# Nanobody variants against YaaA

The target is the S4 domain-containing protein YaaA from a Caldilineaceae bacterium.

Target sequence: MEEYIKLDQFLKLARVVQTGGEAKFLIQSGEVTVNGVEETRRGRKLYHGDLVMIEGEEMLVMMHDVDEEDFDEQDTAEEDEVEQ

Starting nanobody, numbered sequentially like the target: QVQLQESGGGLVQAGGSLRLSCAASGRTFSIAVVGWFRQAPGKEREFVATVNLSGGETVYADFVKGRFTLSRDNAKNMVYLQMNSLKPEDTAVYYCGANDLGILSQRKDFYDYWGQGTQVTVSS

Predicted starting complex, target first:
């Protein structure tokens, strides 16, 4: 699996913070875990299936909803409706 | 914009079952996740369950203990919460929420769209 989102970008998309500065502060304070391990690097790469937790609330990363062919990176996500 | 409408609430005896529905209308093709939350009087809205509409992945709150099941009908723009073995403590207003991003989040603040809620009352 090669697609990823950085932890600071993820926290903004997840509505945890509003700005990159807020994300950086929160991450560096040690309040965020990834897969059960404290993470203090704002640039931590998150992949499909990674579990991010803050204050006991879990958020599961789903990469196929974030990066499609027609949306390649920073656009608003456009999900493919698929029969799966 | 997306509009959500819950239905299926009502009065039920302890041990009974109800199926809640969340109907989405408007620009529904953008919705990636639908979550159910509930709020009892004097309490904060709490997470119940959430589903990714693309892949069908689900997360349930611990208190569910297998009693509730999320399902979806993408053709009808419907998400269902089947609630079995209901207890008086399940009494609450149940809300469905949605977001265009497929993060399976237990956080109410992640969800940008909300319905008006449907009352579930479980009597002993």
């Amino acid at each position: 699996m090669e697609e990823y989102i950085k932890l600071d970008q993820f926290l903004k998309l997840a509505r945890v913070v509003q700005t990159g500065g807020e994300a950086k502060f929160l991450i560096q304070s040690g309040e965020v875990t990834v897969n059960g391990v404290e993470e203090t690097r704002r640039g931590r790469k998150l992949y499909h299936g990674d579990l991010v937790m803050i204050e006991g609330e879990e958020m599961l990363v789903m990469m196929h909803d974030v990066d499609e062919e027609d949306f390649d990176e920073q656009d608003t996500a456009e999900e493919d409706e698929v029969e799966q | 914009q997306v509009q959500l409408q819950e239905s299926g609430g009502g009065l039920v005896q302890a041990g009974g079952s109800l199926r809640l529905s969340c109907a989405a209308s408007g620009r529904t093709f953008s919705i990636a996740v639908v979550g159910w939350f509930r709020q009892a009087p004097g309490k904060e809205r709490e997470f119940v369950a959430t589903v990714n509409l693309s892949g069908g992945e689900t997360v349930y709150a611990d208190f569910v203990k297998g009693r509730f099941t999320l399902s979806r009908d993408n053709a009808k723009n419907m998400v269902y919460l089947q609630m079995n073995s209901l207890k008086p403590e399940d009494t609450a207003v149940y809300y469905c929420g949605a977001n265009d991003l497929g993060i399976l989040s237990q956080r109410k603040d992640f969800y940008d769209y909300w319905g008006q809620g449907t009352q579930v009352t479980v009597s002993s």

All structures and binding outcomes here are computed predictions rather than measurements.

## CDR3 beside the target's strand

Q: Binder Gly102, in CDR3, only grazes target Met62 and Asp65. Claim: the p.Gly102Ser variant is predicted to bind better than the starting design. Agree or disagree?

A: Agree, and it becomes the current lead. Ser102 rests against target Met62 and forms a backbone-to-backbone hydrogen bond with it, while binder Asn52 loses its hydrogen bond to target Asp65. Serine is less flexible than glycine and may steady the loop for backbone pairing.

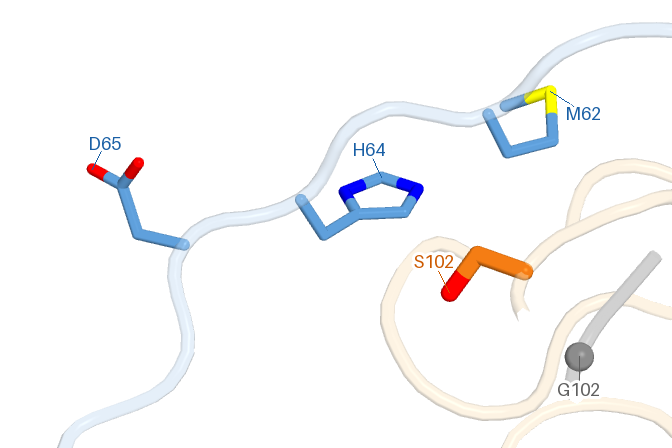
The p.Gly102Ser edit beside target Met62, His64 and Asp65, with the old side chain gray, the new one orange and target residues blue. Dashes in these pictures mark polar contacts in a single prediction; the description keeps to bonds found in a majority of the models.

Q: Binder Leu101 contacts target Leu13. Binder Gln106 lies against target Glu57 and Glu58, hydrogen-bonding to the latter's backbone. True or false: p.Leu101Val with p.Gln106Thr boosts predicted affinity.

A: True, and both edits join the current lead. Val101 makes only faint contact, while Thr106 keeps the Glu58 bonds and adds one to target Glu57. Binder Ile103 now reaches target Leu13, and binder Arg107 trades salt bridges with target Glu55 and Glu57 for a hydrogen bond to target Arg15's backbone. Threonine suits extended backbones, which may help, but neither edit is tested alone.

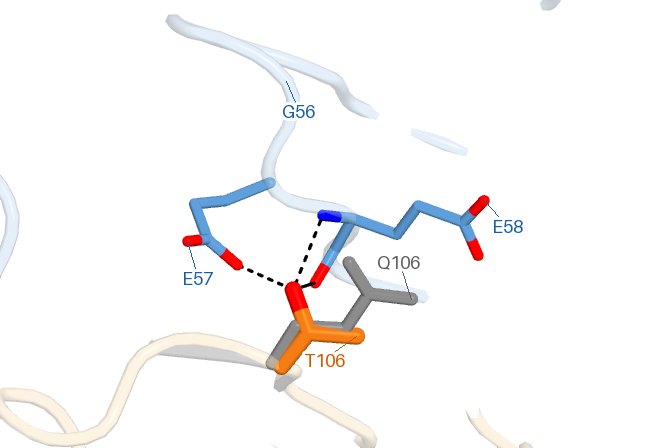
The p.Gln106Thr edit with target Gly56, Glu57 and Glu58.

## Around target Ala14 and Arg15

Q: Binder Asp112 forms a salt bridge with target Arg15. Does the p.Asp112Tyr variant lose predicted affinity?

A: No, predicted affinity is preserved, and the current lead stands. Tyr112 merely brushes Arg15, but binder Phe110's backbone gains a hydrogen bond to that residue. Either this compensates or the salt bridge contributes little.

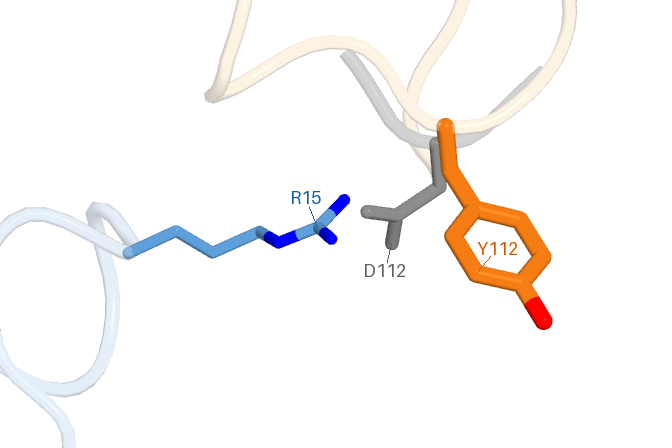
The p.Asp112Tyr edit beside target Arg15.

Q: Binder Asp109 has only marginal contact with target Arg15. What is the net effect of p.Asp109Gly on predicted binding?

A: Essentially none, so the edit is not kept. Gly109 is equally remote, suggesting that this side chain matters little. The hydrogen bonds from binder Ser102 to target Met62 and binder Arg107 to target Arg15 disappear, so neither seems indispensable.

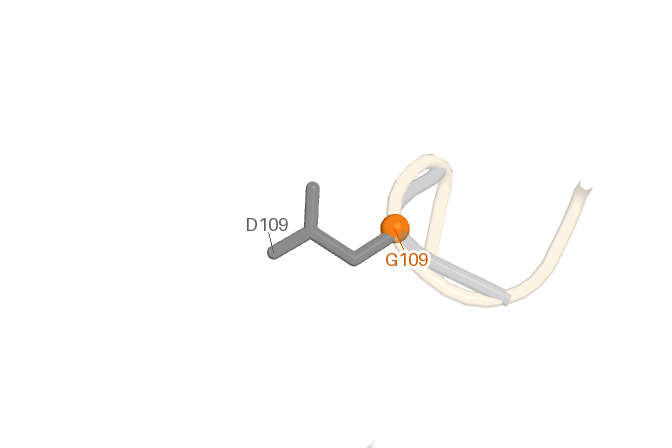
The p.Asp109Gly edit, with no target residue near enough to draw.

Q: Binder Phe110 sits against target Ala14. Could you check whether p.Phe110Asp gives the target a stronger predicted partner than the current lead?

A: No, the predicted partner is far weaker and is discarded. The modelled arrangement is too uncertain to read contacts from. Aspartate probably offers too little nonpolar surface to cover Ala14, and burying its charge would be costly.

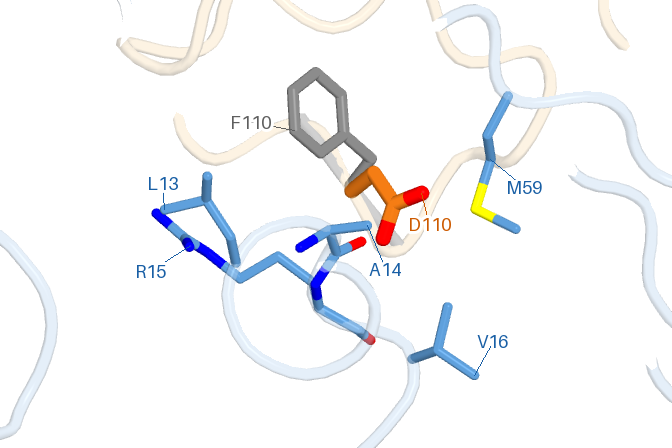
The p.Phe110Asp variant laid onto the earlier design's pose, with target Leu13, Ala14, Arg15, Val16 and Met59.

Q: Binder Thr106 hydrogen-bonds to target Glu57 and Glu58, while binder Asp109 skims target Arg15. Claim: p.Thr106Lys with p.Asp109Trp binds better in the model than the current lead. Agree or disagree?

A: Disagree; modelled binding is far worse, and both edits are dropped. No reliable placement emerges. Lysine might seem suited to two glutamates, but it lacks threonine's compact shape and hydroxyl, and tryptophan adds considerable bulk. Either could be responsible.

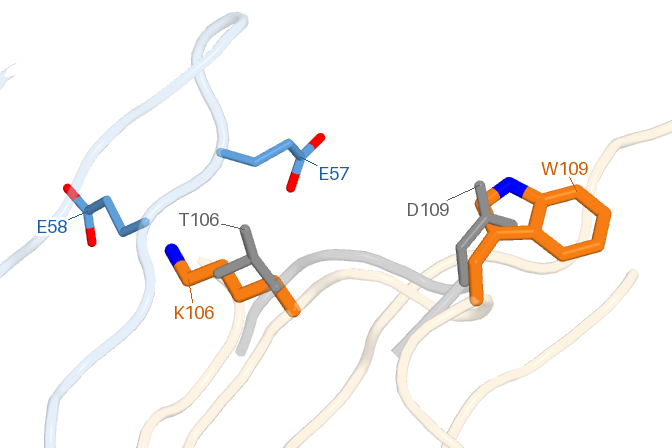
The p.Thr106Lys and p.Asp109Trp edits, with target Glu57 and Glu58.

## The nonpolar surface and its edges

Q: Binder Leu104 pairs its backbone with target Leu60 and nestles against Leu60 and Met62. True or false: p.Leu104Phe raises predicted affinity.

A: False; predicted affinity falls sharply, so leucine stays. Phe104 keeps those contacts, and binder Arg107 regains its salt bridge with target Glu57. However, binder Asn52 and Ser102 lose interactions with target Met62, and binder Ile103 leaves target Met59. The larger ring probably displaces its neighbours.

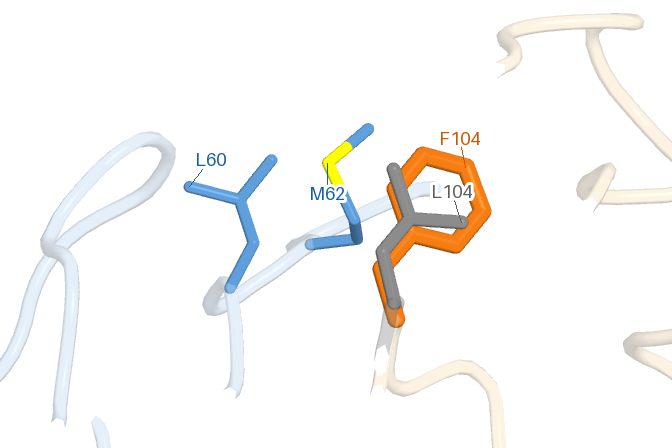
The p.Leu104Phe edit against target Leu60 and Met62.

Q: Binder Asp109 lies just within reach of target Arg15, and binder Phe110 covers target Ala14. Does combining p.Asp109Glu and p.Phe110Gln lose predicted affinity?

A: Yes, predicted affinity is lost, and the pair is set aside. Gln110 still meets Ala14, and Glu109's backbone hydrogen-bonds to Arg15, while binder Arg107's bond there disappears. Given the earlier aspartate result, a polar residue at 110 is the likelier cause, though this variant does not isolate it.

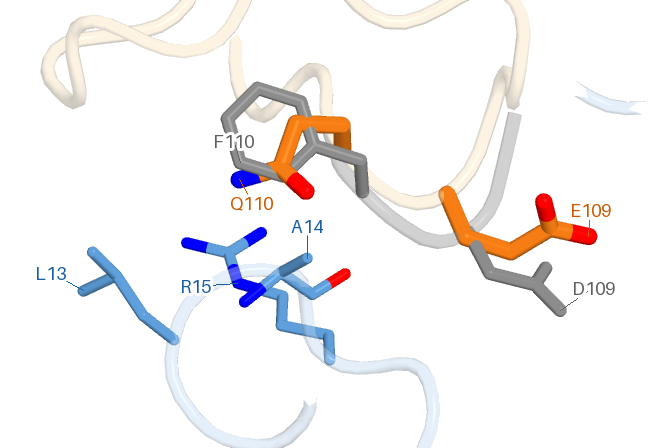
The p.Phe110Gln and p.Asp109Glu edits near target Leu13, Ala14 and Arg15.

Q: Binder Ile103 contacts target Phe10, Leu13, Ala14 and Met59, and binder Phe110 also touches Ala14. What is the net predicted effect of p.Ile103Tyr with p.Phe110Glu?

A: A net loss in predicted binding, leaving the current lead unchanged. Tyr103 keeps the helix contacts but misses Met59, and Glu110 remains against Ala14. Binder Val59 reaches target Leu60, and binder Asp109 replaces Arg107 in hydrogen-bonding to target Arg15. Both edits bring polar groups to a nonpolar surface, so either may hurt.

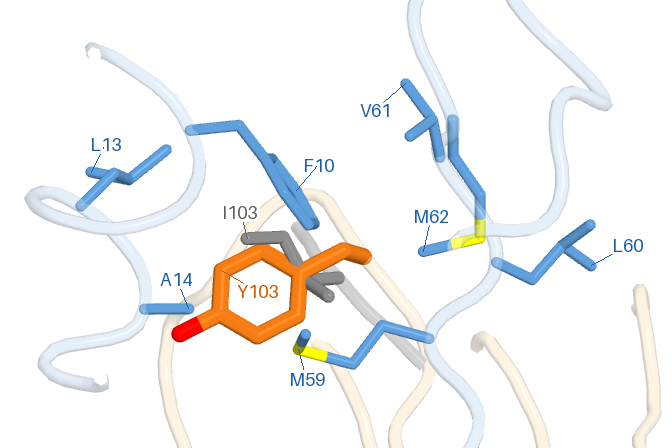
The p.Ile103Tyr edit among target Phe10, Leu13, Ala14 and Met59 through Met62.

Q: Binder Asn52, in CDR2, leans on target Met62, whose backbone pairs with binder Ser102. Could you check whether p.Asn52Arg with p.Ser102Arg makes a stronger predicted partner?

A: No, a weaker one is predicted, and neither edit is retained. Arg52 keeps the Met62 contact and forms a salt bridge with target Asp65, but Arg102 loses the backbone pairing. The binder shifts, and its Arg107 loses the bond to target Arg15. Accommodating the added bulk may cost more than the charge pair returns.

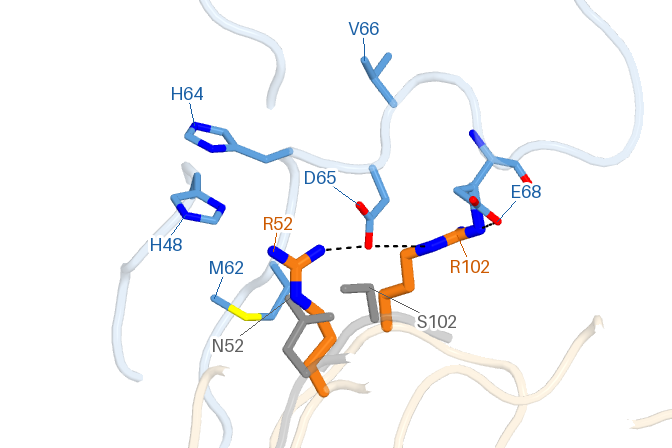
The p.Ser102Arg and p.Asn52Arg edits near target His48, Met62, His64, Asp65, Val66 and Glu68.

Q: Binder Val101 scarcely reaches target Leu13 and Arg15. Claim: the p.Val101Tyr variant is predicted to bind better than the current lead. Agree or disagree?

A: Disagree; predicted binding is about equal, and valine remains. Tyr101 does lie against both residues, yet the added contact brings no clear benefit. This position appears to have room for quite different side chains.

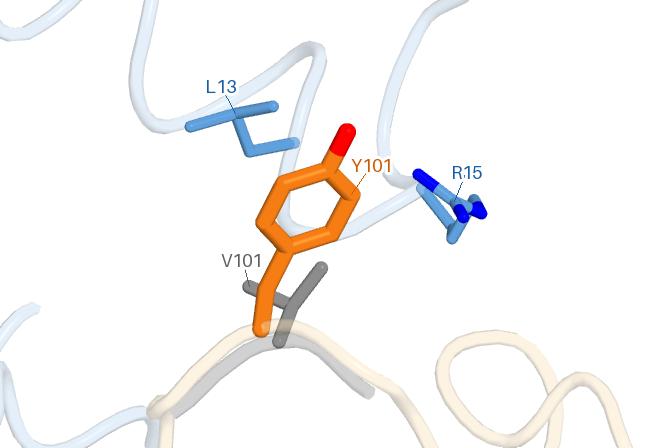
The p.Val101Tyr edit beside target Leu13 and Arg15.

## CDR2 and its CDR3 neighbours

Q: Binder Ser54 sits at the fringe of target His64 and Asp65. True or false: p.Ser54Ala boosts predicted affinity.

A: False; predicted affinity stays level, and the edit is not adopted. Ala54 is just as peripheral, so the serine hydroxyl probably contributes little.

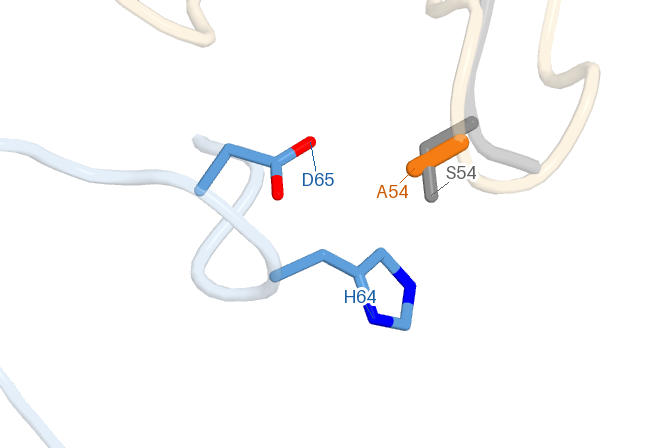
The p.Ser54Ala edit near target His64 and Asp65.

Q: Binder Asn52 touches target Met62, and binder Phe110 touches target Ala14. Does p.Asn52Val with p.Phe110Met lose predicted affinity?

A: Yes, by a wide predicted margin, so the current lead holds. The model finds no dependable way to seat this variant, leaving no contacts to explain the result. Methionine may be a poor substitute for a rigid ring, but the CDR2 edit could equally be responsible.

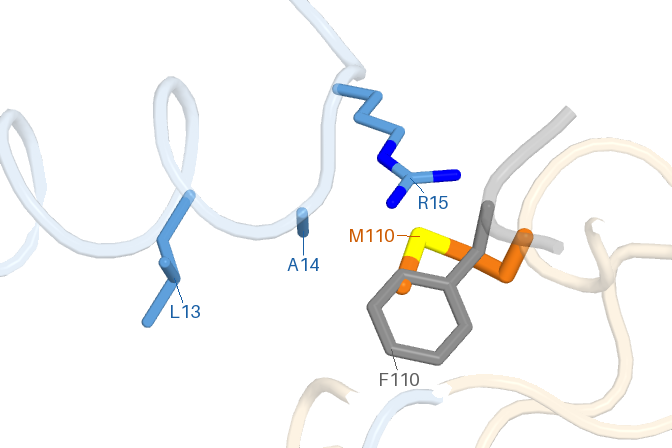
The p.Phe110Met edit near target Leu13, Ala14 and Arg15.

Q: Binder Glu57, in CDR2, contacts target Met62 and hydrogen-bonds to target His64. Binder Leu104 lies on target Leu60 and Met62. What is the net predicted effect of p.Glu57Ser with p.Leu104Ile?

A: A large net loss in predicted binding, and the pair is rejected. Ser57 loses the His64 bond and hardly reaches Met62, while Ile104 keeps leucine's contacts. The binder moves, separating its Ile103 from target Met59 and breaking its Ser102 backbone bond. Serine seems too short here, although this variant cannot apportion the loss.

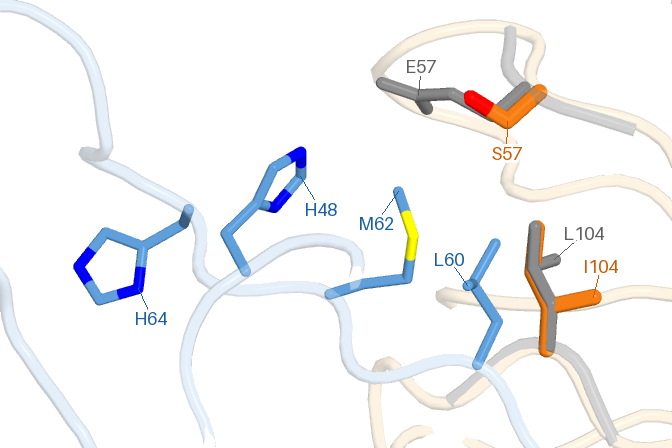
The p.Leu104Ile and p.Glu57Ser edits with target His48, Leu60, Met62 and His64.

## Along the strand toward target His64

Q: Binder Leu104 meets target Leu60 and Met62. Could you check whether p.Leu104Ile alone makes a stronger predicted partner than the current lead?

A: No, the predicted partner is weaker, so Leu104 stays. Ile104 preserves the direct contacts, but binder Ile103 again leaves target Met59, and binder Ser102 and Arg107 lose their hydrogen bonds. Together with the phenylalanine result, this suggests that leucine's particular shape positions the loop. The loss is smaller than with p.Glu57Ser included, implying that edit also hurts.

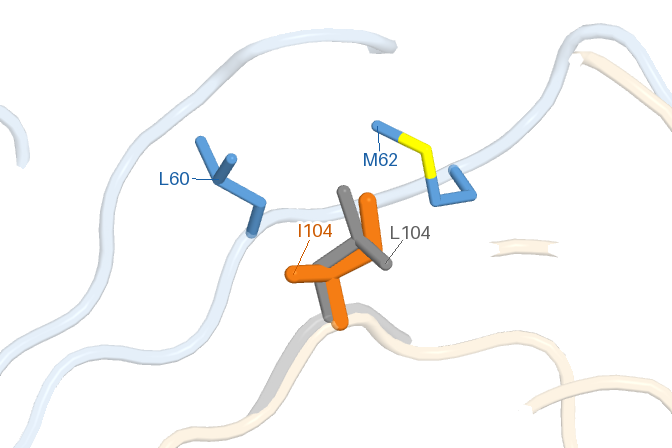
The p.Leu104Ile edit against target Leu60 and Met62.

Q: Binder Ile103 spans target Phe10, Leu13, Ala14 and Met59. Claim: the p.Ile103Gln variant is a better predicted binder than the current lead. Agree or disagree?

A: Disagree; predicted binding is much worse, and isoleucine is kept. Gln103 retains Phe10 and Leu13 but trades Ala14 and Met59 for target Met62, hydrogen-bonding to its backbone. Binder Ser102 and Arg107 lose their hydrogen bonds. A polar amide probably cannot replace isoleucine's fit in this hydrophobic patch.

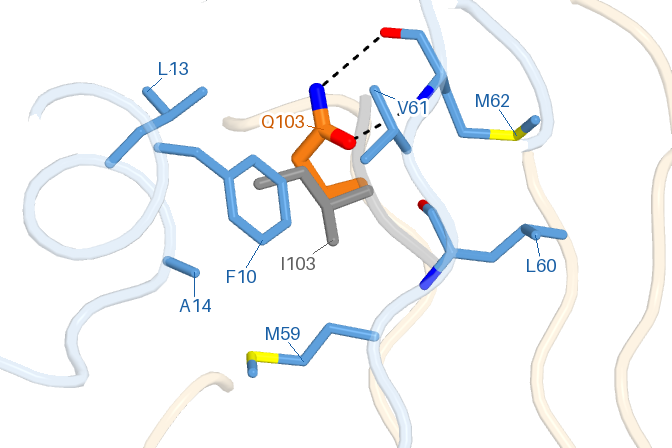
The p.Ile103Gln edit among target Phe10, Leu13, Ala14 and Met59 through Met62.

Q: Binder Ser105 makes only slight contact with target Glu58 and Met59. True or false: p.Ser105Thr increases predicted affinity.

A: False; predicted affinity drops steeply, and serine stays. Thr105 contacts Met59 and hydrogen-bonds to Glu58's backbone, and binder Arg107 recovers its salt bridge with target Glu57. However, binder Thr106 loses its hydrogen bond to target Glu57 and its packing against Glu58. The added methyl group may push this stretch out of alignment.

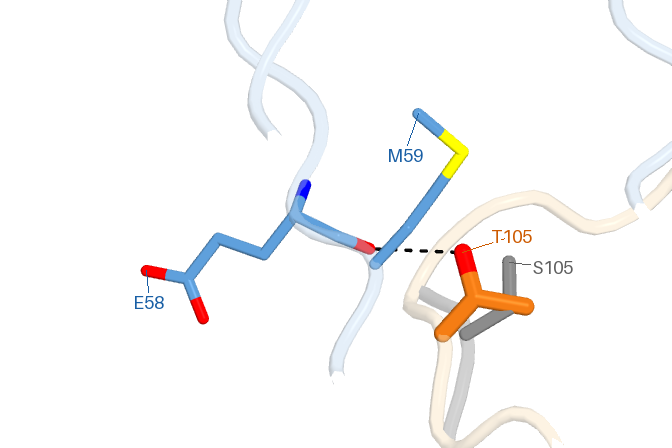
The p.Ser105Thr edit near target Glu58 and Met59, with the old binder laid onto the new pose.

Q: Binder Glu57 touches target Met62 and hydrogen-bonds to His64, while binder Asp112 pairs with target Arg15. Does p.Glu57Leu with p.Asp112Tyr lose predicted affinity?

A: Yes, predicted affinity declines, and neither edit is kept. Leu57 still meets Met62 but cannot hydrogen-bond to His64, Tyr112 lies against Arg15 without a salt bridge, and binder Ser102 loses its backbone bond. Since p.Asp112Tyr alone is neutral, replacing Glu57 is the likelier cause.

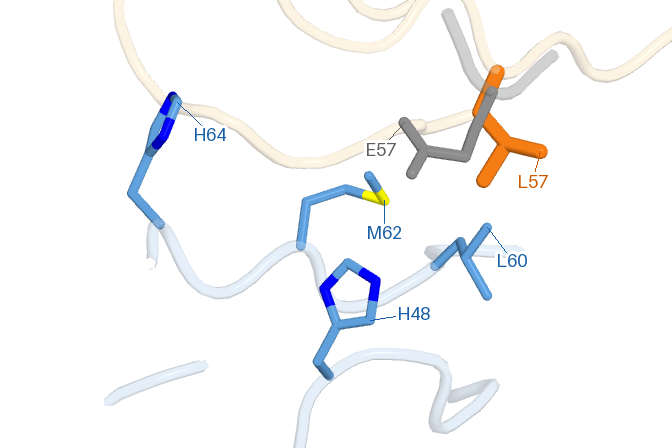
The p.Glu57Leu edit with target His48, Leu60, Met62 and His64.

## The whole interface

The best design carries p.Leu101Val, p.Gly102Ser and p.Gln106Thr. Its interface is confidently modelled, and it is predicted to bind far better than the starting nanobody.

Final sequence: QVQLQESGGGLVQAGGSLRLSCAASGRTFSIAVVGWFRQAPGKEREFVATVNLSGGETVYADFVKGRFTLSRDNAKNMVYLQMNSLKPEDTAVYYCGANDVSILSTRKDFYDYWGQGTQVTVSS

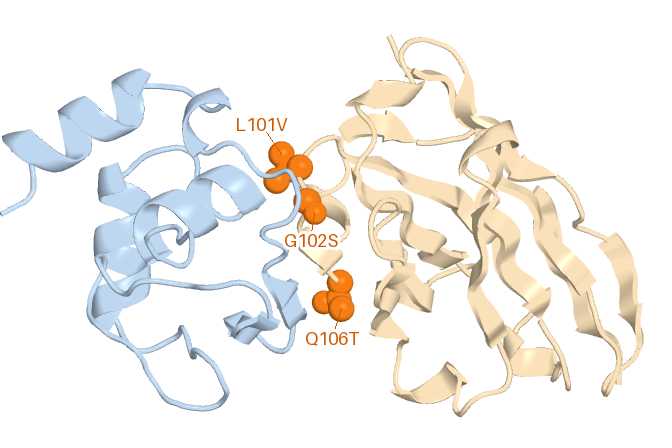
The final complex, with the target pale blue, the binder pale orange and side chains that differ from the start as orange spheres.

The predictions favor a CDR3 that pairs its backbone with target Glu58, Leu60 and Met62 through binder Thr106, Leu104 and Ser102. Nonpolar side chains of the right shape complete the interface: binder Ile103 on target Phe10, Leu13, Ala14 and Met59, Leu104 on target Leu60 and Met62, and Phe110 on target Ala14. They also favor keeping a small serine at binder position 105 and a glutamate at binder position 57 to reach target His64. Binder Asn52 and Arg107 contact the target too, but neither is tested alone.

Binder positions 54, 101, 109 and 112 tolerate the single edits tried. The predictions argue against polar residues at 103 or 110, reshaping Leu104 and enlarging Ser105, and a new salt bridge or hydrogen bond is no reason to accept an edit that disturbs the loop's fit.